The starting design was an antibody Fv modelled against the HicA toxin of a Microbacteriaceae toxin-antitoxin system.

Target: MAAPQNITPDSRQILDQIEYHATTHKIGWNDLVTMLKEVAEVEESHGGGKIDVHLGNQRLEIRRPDGVPVSEATVLEVRRMFKHAGWMG

Starting design: VH: QVQLQQSGPEDVKPGASVKISCKASGYSSDDSFLNLNWVKQSPGKGLEWLAHIEDDGDTNYNPSLKSRATLTVDKSSSTVYLELRSLTSEDSSVYYCARYVLDDSNTLTVYWGQGTTVTVSS VL: DIVMTQTPSSLPVSLGDQASISCRSSQSLKDGFSPIKLEWYLQKPGQSPKLLIYKASDRASGVPDRFSGSGSGTDFTLKISRVEAEDLGIYYCFQNLRYPGTFGAGTKLELK

The two are predicted to dock like this:
């Protein structure tokens, strides 16, 4: 599986926050979805209340939080998806 | 400000076990005391990475430990423990805990504990 | 395991000199779009190590701009543009791409 080669600076910042520390910074829903669209296949629900993310053989469903930011549990699930896809260590 | 406070020095005999603690404090992120590494420094031999516990509790160990180590967590005290078993004189070292943190500018730093000296002597 | 080879083992300098320390990895430290997993640390006598550089070239918080890192793939360099007394100590490179993470053997920066 080939990893994506081009990521915007803003999305790189989100990836660093996920990789190095799940609990220090608040990640907004829109920023998370924007980053995920750059590195994975993302399908959004009609109301925008959830997304399905596909990365290699990994699949993750994420629900939009009531308010901001996304929960620590959601950040850790995204981190786990990247780790199992083999490109976050 | 984040601080990592380690337990005090240990003097033990060969074959014994030791349990070293690393307590996180100094900010509102008690949930973030995980994602923590252990590093060994022997006199004159530099640094060796030993083990890592992720924020989700997943653990990774250096094979050099030969399954003699266990990481455990006490969430109520924000403390991570490294237990080392079947000690030999080669385990005499300073042991550090360390953790990566991004600052408000998304710039990385690493906080280190003060080190715990373990001396294994007959 | 990825082997990290540092040269030189000892680097005598005068204050104000430029210093250059090399680190070579046995495998590439670039993996897709992930950052290069190469870090530089300084350890002064009696102190815990301090992060200087991460991602091969990014300065850690509070590190002066006289420190710079470069390189990609397997060959990496730490440069100090003007050595100050507070820069003396032992420098280590570290890879964190694959478990186990591994350090170089160290370079002692010392006065002539």
């Amino acid at each position: 599986m080939a990893a994506p080669q081009n990521i915007t600076p803003d999305s790189r910042q989100i990836l660093d926050q996920i990789e190095y520390h799940a609990t220090t910074h608040k990640i907004g829903w829109n920023d998370l979805v924007t980053m995920l669209k750059e590195v994975a296949e993302v399908e959004e629900s009609h109301g925008g209340g959830k997304i399905d993310v596909h990365l290699g053989n990994q699949r993750l469903e994420i629900r939009r939080p009531d308010g901001v930011p996304v929960s620590e549990a959601t950040v850790l699930e995204v981190r786990r998806m990247f780790k199992h896809a083999g490109w976050m260590g | 400000q984040v601080q990592l406070q380690q337990s005090g020095p240990e003097d033990v005999k060969p074959g014994a076990s030791v349990k070293i603690s690393c307590k996180a404090s100094g900010y509102s992120s008690d949930d973030s005391f995980l994602n923590l590494n252990w590093v060994k420094q022997s006199p004159g031999k530099g640094l060796e990475w030993l083990a890592h516990i992720e924020d989700d509790g997943d653990t990774n160990y250096n094979p050099s430990l030969k399954s003699r180590a266990t990481l455990t967590v006490d969430k109520s005290s924000s403390t991570v423990y490294l237990e080392l078993r079947s000690l030999t004189s080669e385990d005499s070292s300073v042991y550090y805990c360390a953790r990566y943190v991004l600052d408000d500018s998304n710039t990385l730093t690493v906080y280190w504990g003060q080190g715990t000296t373990v001396t294994v002597s007959s | 395991d990825i082997v990290m080879t540092q040269t030189p083992s000892s680097l005598p300098v005068s204050l104000g000199d430029q210093a250059s320390i090399s680190c070579r990895s046995s495998q590439s430290l670039k993996d897709g779009f992930s950052p290069i997993k190469l870090e530089w640390y300084l350890q002064k006598p009696g102190q815990s190590p301090k992060l200087l550089i991460y991602k091969a070239s990014d300065r850690a918080s509070g590190v002066p701009d006289r420190f710079s890192g470069s390189g990609s793939g397997t060959d990496f360099t730490l440069k100090i543009s003007r050595v100050e007394a507070e820069d003396l100590g032992i420098y280590y490179c570290f890879q964190n791409l694959r478990y186990p993470g591994t350090f170089g053997a160290g370079t002692k920066l010392e006065l002539k």

Binder residues carry H: (heavy chain) or L: (light chain), target residues have no prefix, and numbering is sequential along each chain. All structures and binding effects were computed and would need experimental confirmation.

CDR-H3 lay along the target from Gln13 to His25, with H:Tyr100, H:Leu102 and H:Leu108 around Tyr20. Acidic CDR-H2 residues paired with Arg79, Arg80 and Lys83. L:Phe33 rested on a hydrophobic patch, while L:Lys37 and L:Lys55 formed salt bridges to Glu19 and Asp16. Each design was built from and compared with the reference, the best design so far.

## Design 1

With H:Asp104 changed to Pro, predicted affinity stayed about level. The aspartate had only grazed His25 and proline made no lasting contact, so little seemed at stake. The substitution was not kept.

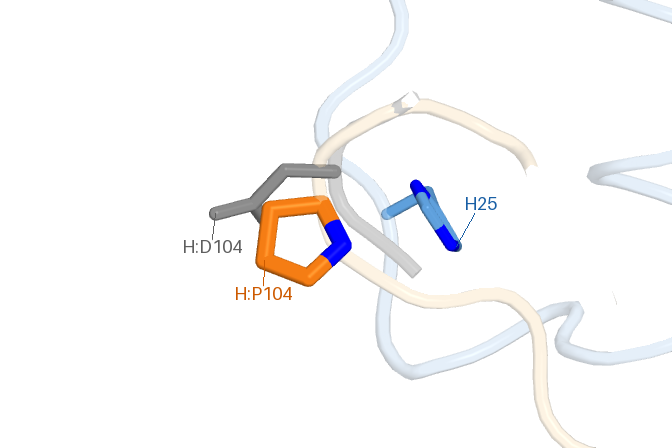
H:Asp104 to Pro near His25, with the old side chain gray, the new one orange and target residues blue. These views use one predicted model apiece and draw its polar contacts as dashes; a bond that most other predictions lack is treated as absent in the text.

## Design 2

H:Leu102 to Thr with L:Lys55 to Asn weakened predicted binding. Leucine had packed against Asp16, Gln17 and Tyr20, and lysine had paired with Asp16. Either loss could have mattered, but the variant had no reliable pose to inspect.

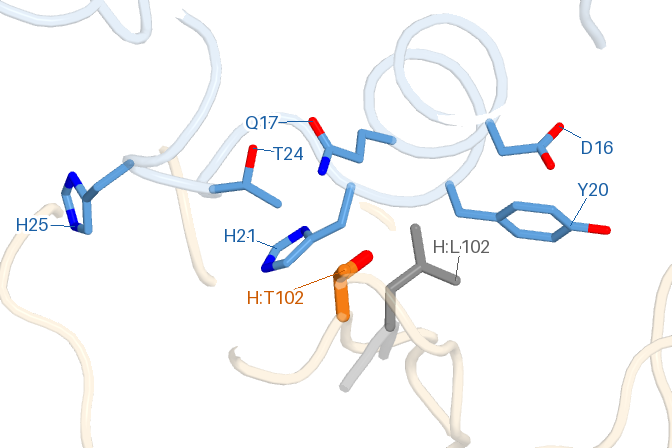
H:Leu102 to Thr near Asp16, Gln17 and Tyr20.

## Design 3

The sequence containing H:Ser32 to Met, H:Arg99 to Asn and L:Lys55 to Ile was predicted to bind more loosely. The original residues had engaged Thr23, His21 and Asp16, respectively. The new placement was uncertain, and no single substitution could be blamed.

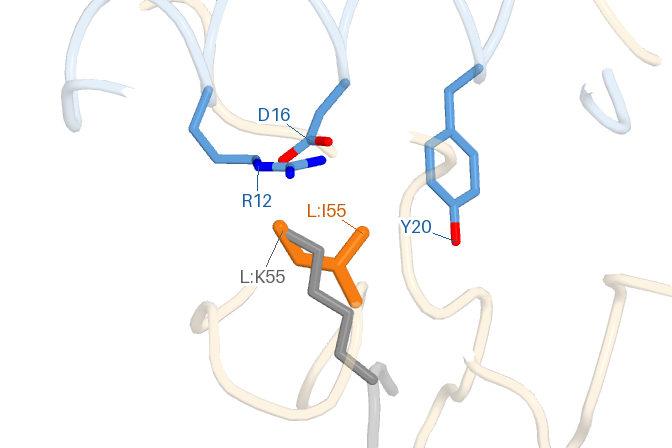
L:Lys55 to Ile near Arg12, Asp16 and Tyr20.

## Design 4

For H:Leu102 to Arg alone, the prediction was weaker binding. Although acidic Asp16 lay nearby, no dependable pose emerged. The site probably suited leucine's compact, nonpolar packing better than a long, charged side chain.

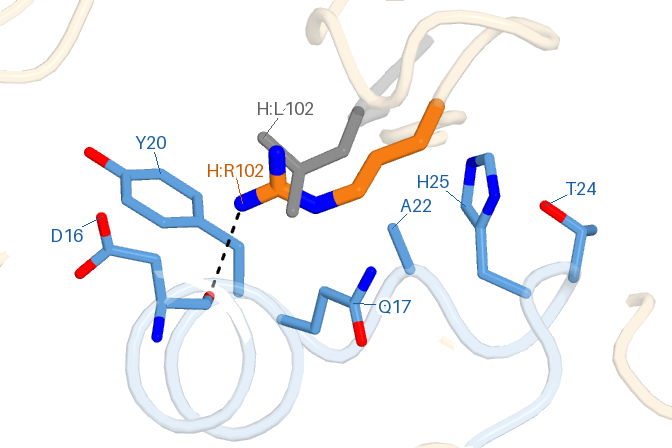
H:Leu102 to Arg near Asp16, Gln17 and Tyr20.

## Design 5

Next to the reference, the L:Phe33 to Leu variant was predicted to bind about equally well and was not kept. Leucine lost Leu15 but still touched Ala3, Pro4, Ile7, Val39 and Trp87, while L:Pro35 and L:Lys37 gained packing against Glu19. The hydrophobic patch apparently did not require an aromatic ring.

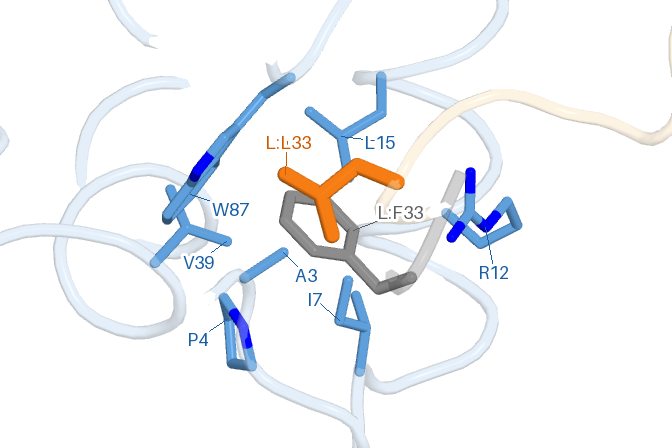
L:Phe33 to Leu near Ile7, Leu15, Val39 and Trp87.

## Design 6

In the model, H:Asp56 to Glu, L:Lys37 to Tyr and L:Tyr99 to Asp left the Fv worse at binding. No trustworthy pose was found. Tyrosine could not reproduce the salt bridge from L:Lys37 to Glu19, one possible cause among the three changes.

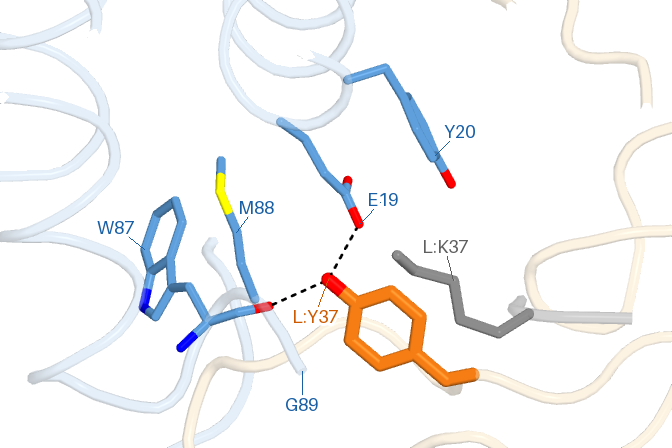
L:Lys37 to Tyr near Glu19, Tyr20 and Trp87.

## Design 7

With H:Arg99 to Gln, H:Leu108 to Gln and L:Lys55 to Ile, predicted affinity fell sharply. The Fv could not be placed confidently, perhaps because the partners of His21, Tyr20 and Asp16 had all been replaced at once.

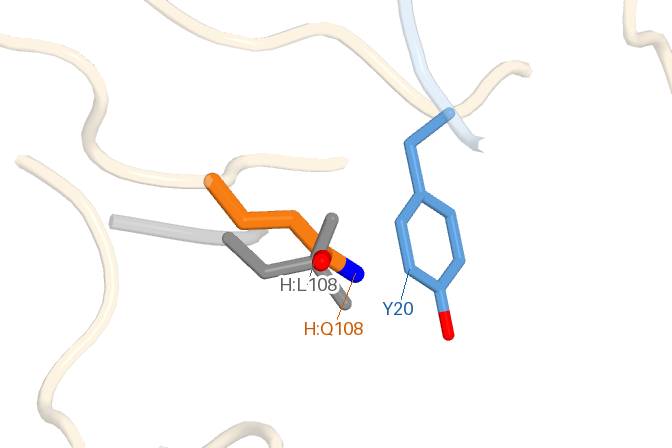
H:Leu108 to Gln beside Tyr20.

## Design 8

H:Leu108 to Phe with L:Gly32 to Lys made the modelled binder less sticky toward the target. Leucine had rested against Tyr20, and glycine had brushed Ala3. The larger replacements may have crowded the interface, though the pose was too uncertain to tell.

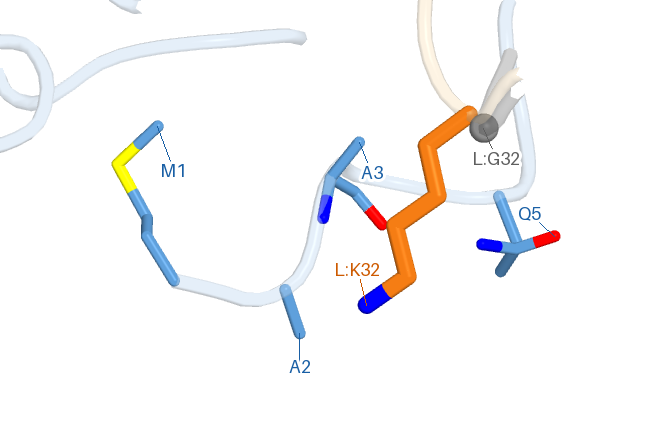
L:Gly32 to Lys near Ala3 and Gln5, with the variant laid onto the earlier pose.

## Design 9

The sequence containing L:Ser34 to Trp bound with essentially unchanged predicted tightness. Tryptophan traded a hydrogen bond to the Trp87 backbone for packing against Leu15, Phe82 and Trp87, while L:Phe33 lost Trp87. Gains and losses plausibly cancelled, and the starting design remained the reference.

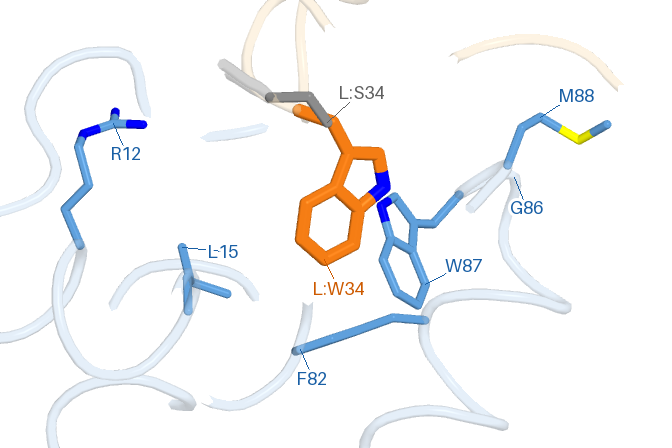
L:Ser34 to Trp near Leu15, Phe82 and Trp87.

## Design 10

For L:Lys55 to Tyr, the prediction was improved binding. Tyrosine replaced the Asp16 salt bridge with a hydrogen bond and packed against Arg12 and Asp16, suggesting that a ring with a polar tip served better than charge. Elsewhere, H:Asn106 gained a hydrogen bond to Gln17 and H:Ser32 lost Thr23. This design became the reference.

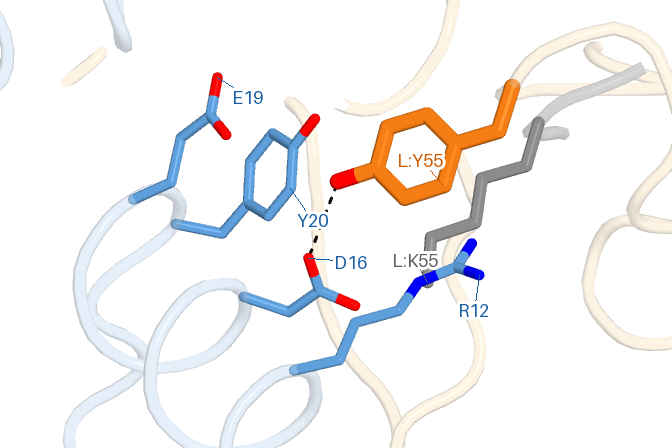
L:Lys55 to Tyr near Arg12, Asp16 and Tyr20.

## Design 11

Next to the reference, the variant with H:Ser32 to Asn and H:Asn106 to Leu was predicted to bind far worse. H:Asn106 had packed against Gln13 and Gln17, and leucine's side chain could not supply its hydrogen bond to Gln17. Without a reliable pose, that explanation remained tentative.

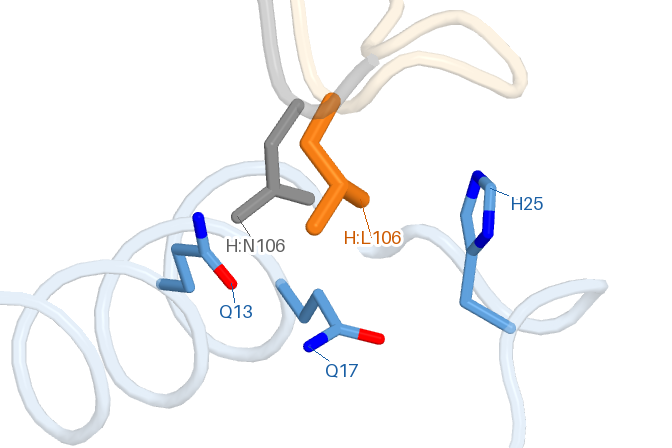
H:Asn106 to Leu near Gln13, Gln17 and His25.

## Design 12

H:Asp56 to Glu, H:Asn60 to Asp and H:Asp103 to Ser left the modelled Fv a poorer binder. H:Asp60 gained a salt bridge to Lys83, but H:Glu54 lost its own. The H:Asp56 bridge to Arg80, the H:Asp103 backbone bond to His25 and the H:Asp55 contacts with His21 also disappeared, probably outweighing the gains.

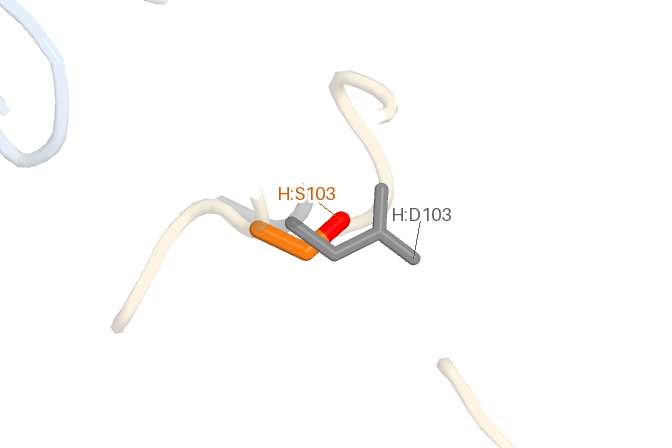
H:Asp103 to Ser, with no target residue close enough to draw.

## Design 13

With H:Asp55 to Leu and L:Asp31 to Arg, predicted affinity rose greatly. Leucine gave up a hydrogen bond to His21 but packed against His21, Leu76 and now Arg79, a surface that may favor a nonpolar partner. Arginine hydrogen-bonded to the backbone of Gly86, which aspartate had only skimmed, and lay against Trp87.

The pose also shifted, bringing L:Phe33 against Leu15 and Phe82 and adding an H:Leu102 backbone bond to His21. Neither substitution could be credited alone, and both entered the reference.

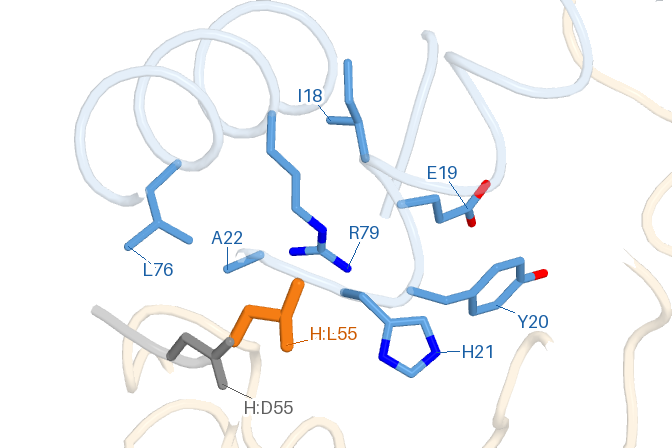
H:Asp55 to Leu near His21, Leu76 and Arg79.

## Design 14

H:Val101 to Trp made the modelled binder about as sticky as before. Tryptophan packed against His21, which valine had scarcely reached, and H:Arg99 gained a hydrogen bond to the Tyr20 backbone. These added contacts did not explain the level result, and the reference stood.

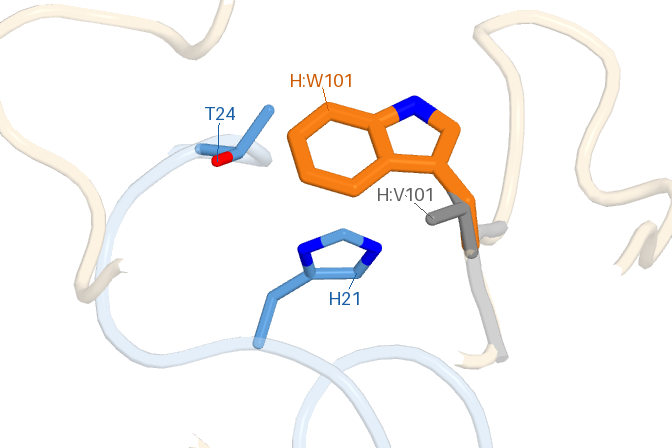
H:Val101 to Trp near His21 and Thr24.

## Design 15

The sequence containing H:Phe33 to Trp, L:Lys30 to Met and L:Tyr55 to Val was predicted to bind much more loosely. The first two positions made no stable target contact before or after. Valine lost tyrosine's hydrogen bonds to Asp16 and Tyr20, a likely but unproven cause, and L:Phe33 slipped off Leu15 and Phe82.

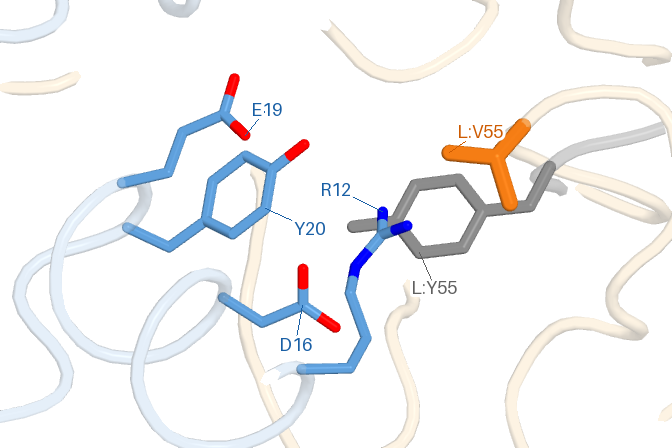
L:Tyr55 to Val near Arg12, Asp16 and Tyr20.

## Design 16

For H:Asn35 to Asp, H:Leu102 to Lys and H:Leu108 to Met, the prediction was greatly weakened binding. No convincing pose emerged. Both leucines had packed against Tyr20, so replacing them while adding charges nearby may have disrupted that cluster.

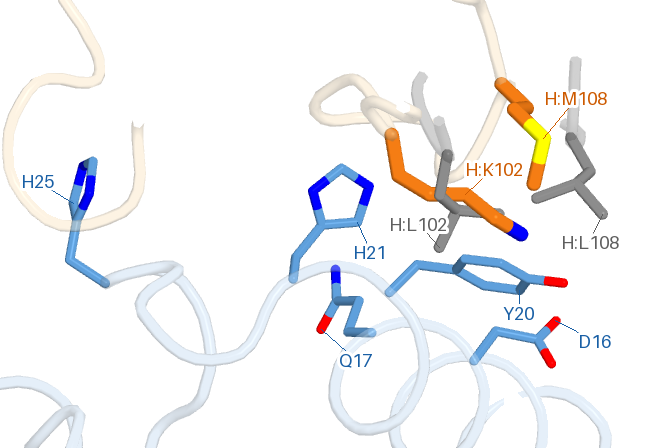
H:Leu102 to Lys and H:Leu108 to Met near Asp16, Gln17 and Tyr20.

## Design 17

Next to the reference, the variant with H:Ser32 to Glu, H:Glu54 to Asp and H:Val101 to Trp was predicted to bind better. Where serine had made no lasting contact, the longer glutamate hydrogen-bonded to His21, Thr23 and Thr24 and to the backbone of Ala22 and Thr24. H:Asp54 preserved the salt bridges to Arg79 and Lys83, and H:Trp101 packed against His21 and Thr24.

Because tryptophan alone had been neutral, the gain probably involved one or both acidic substitutions. All three were carried forward.

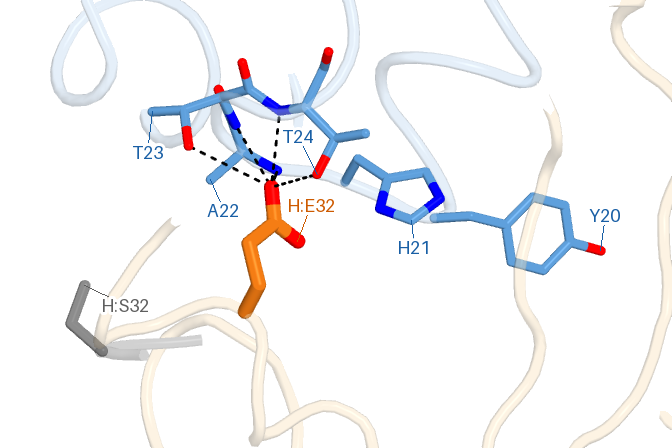
H:Ser32 to Glu near His21, Ala22, Thr23 and Thr24, with the old binder laid onto the new pose.

## What the predictions favored

Design 17 was the best overall, with far better predicted binding than the start. It carried H:Ser32 to Glu, H:Glu54 to Asp, H:Asp55 to Leu, H:Val101 to Trp, L:Asp31 to Arg and L:Lys55 to Tyr.

Final design: VH: QVQLQQSGPEDVKPGASVKISCKASGYSSDDEFLNLNWVKQSPGKGLEWLAHIDLDGDTNYNPSLKSRATLTVDKSSSTVYLELRSLTSEDSSVYYCARYWLDDSNTLTVYWGQGTTVTVSS VL: DIVMTQTPSSLPVSLGDQASISCRSSQSLKRGFSPIKLEWYLQKPGQSPKLLIYYASDRASGVPDRFSGSGSGTDFTLKISRVEAEDLGIYYCFQNLRYPGTFGAGTKLELK

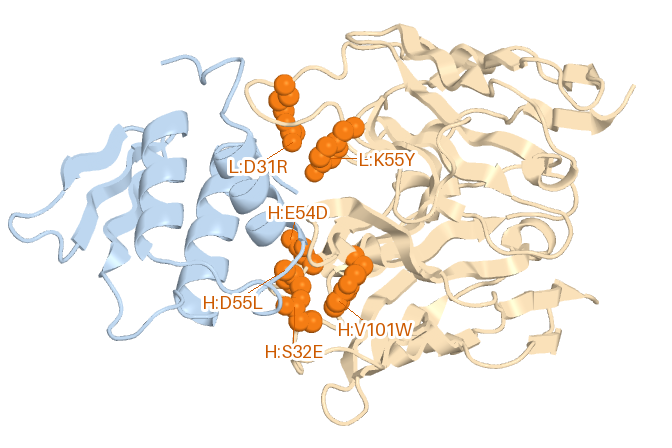
The final complex, with the target pale blue, the binder pale orange and side chains that differ from the start as orange spheres.

Along the target helix from Arg12 to Tyr20, the predictions favored nonpolar packing by H:Leu102 and H:Leu108, a hydrogen-bonding ring at L:Tyr55, polar H:Asn106, and positive L:Lys37 opposite Glu19. The adjoining loop was held by a long hydrogen-bond acceptor, H:Glu32. Basic Arg79, Arg80 and Lys83 were matched by H:Asp54, H:Asp56 and H:Asp58, with nonpolar H:Leu55 against Leu76. The Trp87 patch accepted either Phe or Leu at L:33, with L:Arg31 reaching the Gly86 backbone.

The clearest thing to avoid was arginine in place of H:Leu102. Designs that put Asn, Ile or Val at L:55, lengthened H:Asp56, or replaced H:Arg99, H:Asn106, H:Leu108 or L:Lys37 also lost predicted affinity, although those substitutions were only tested alongside others.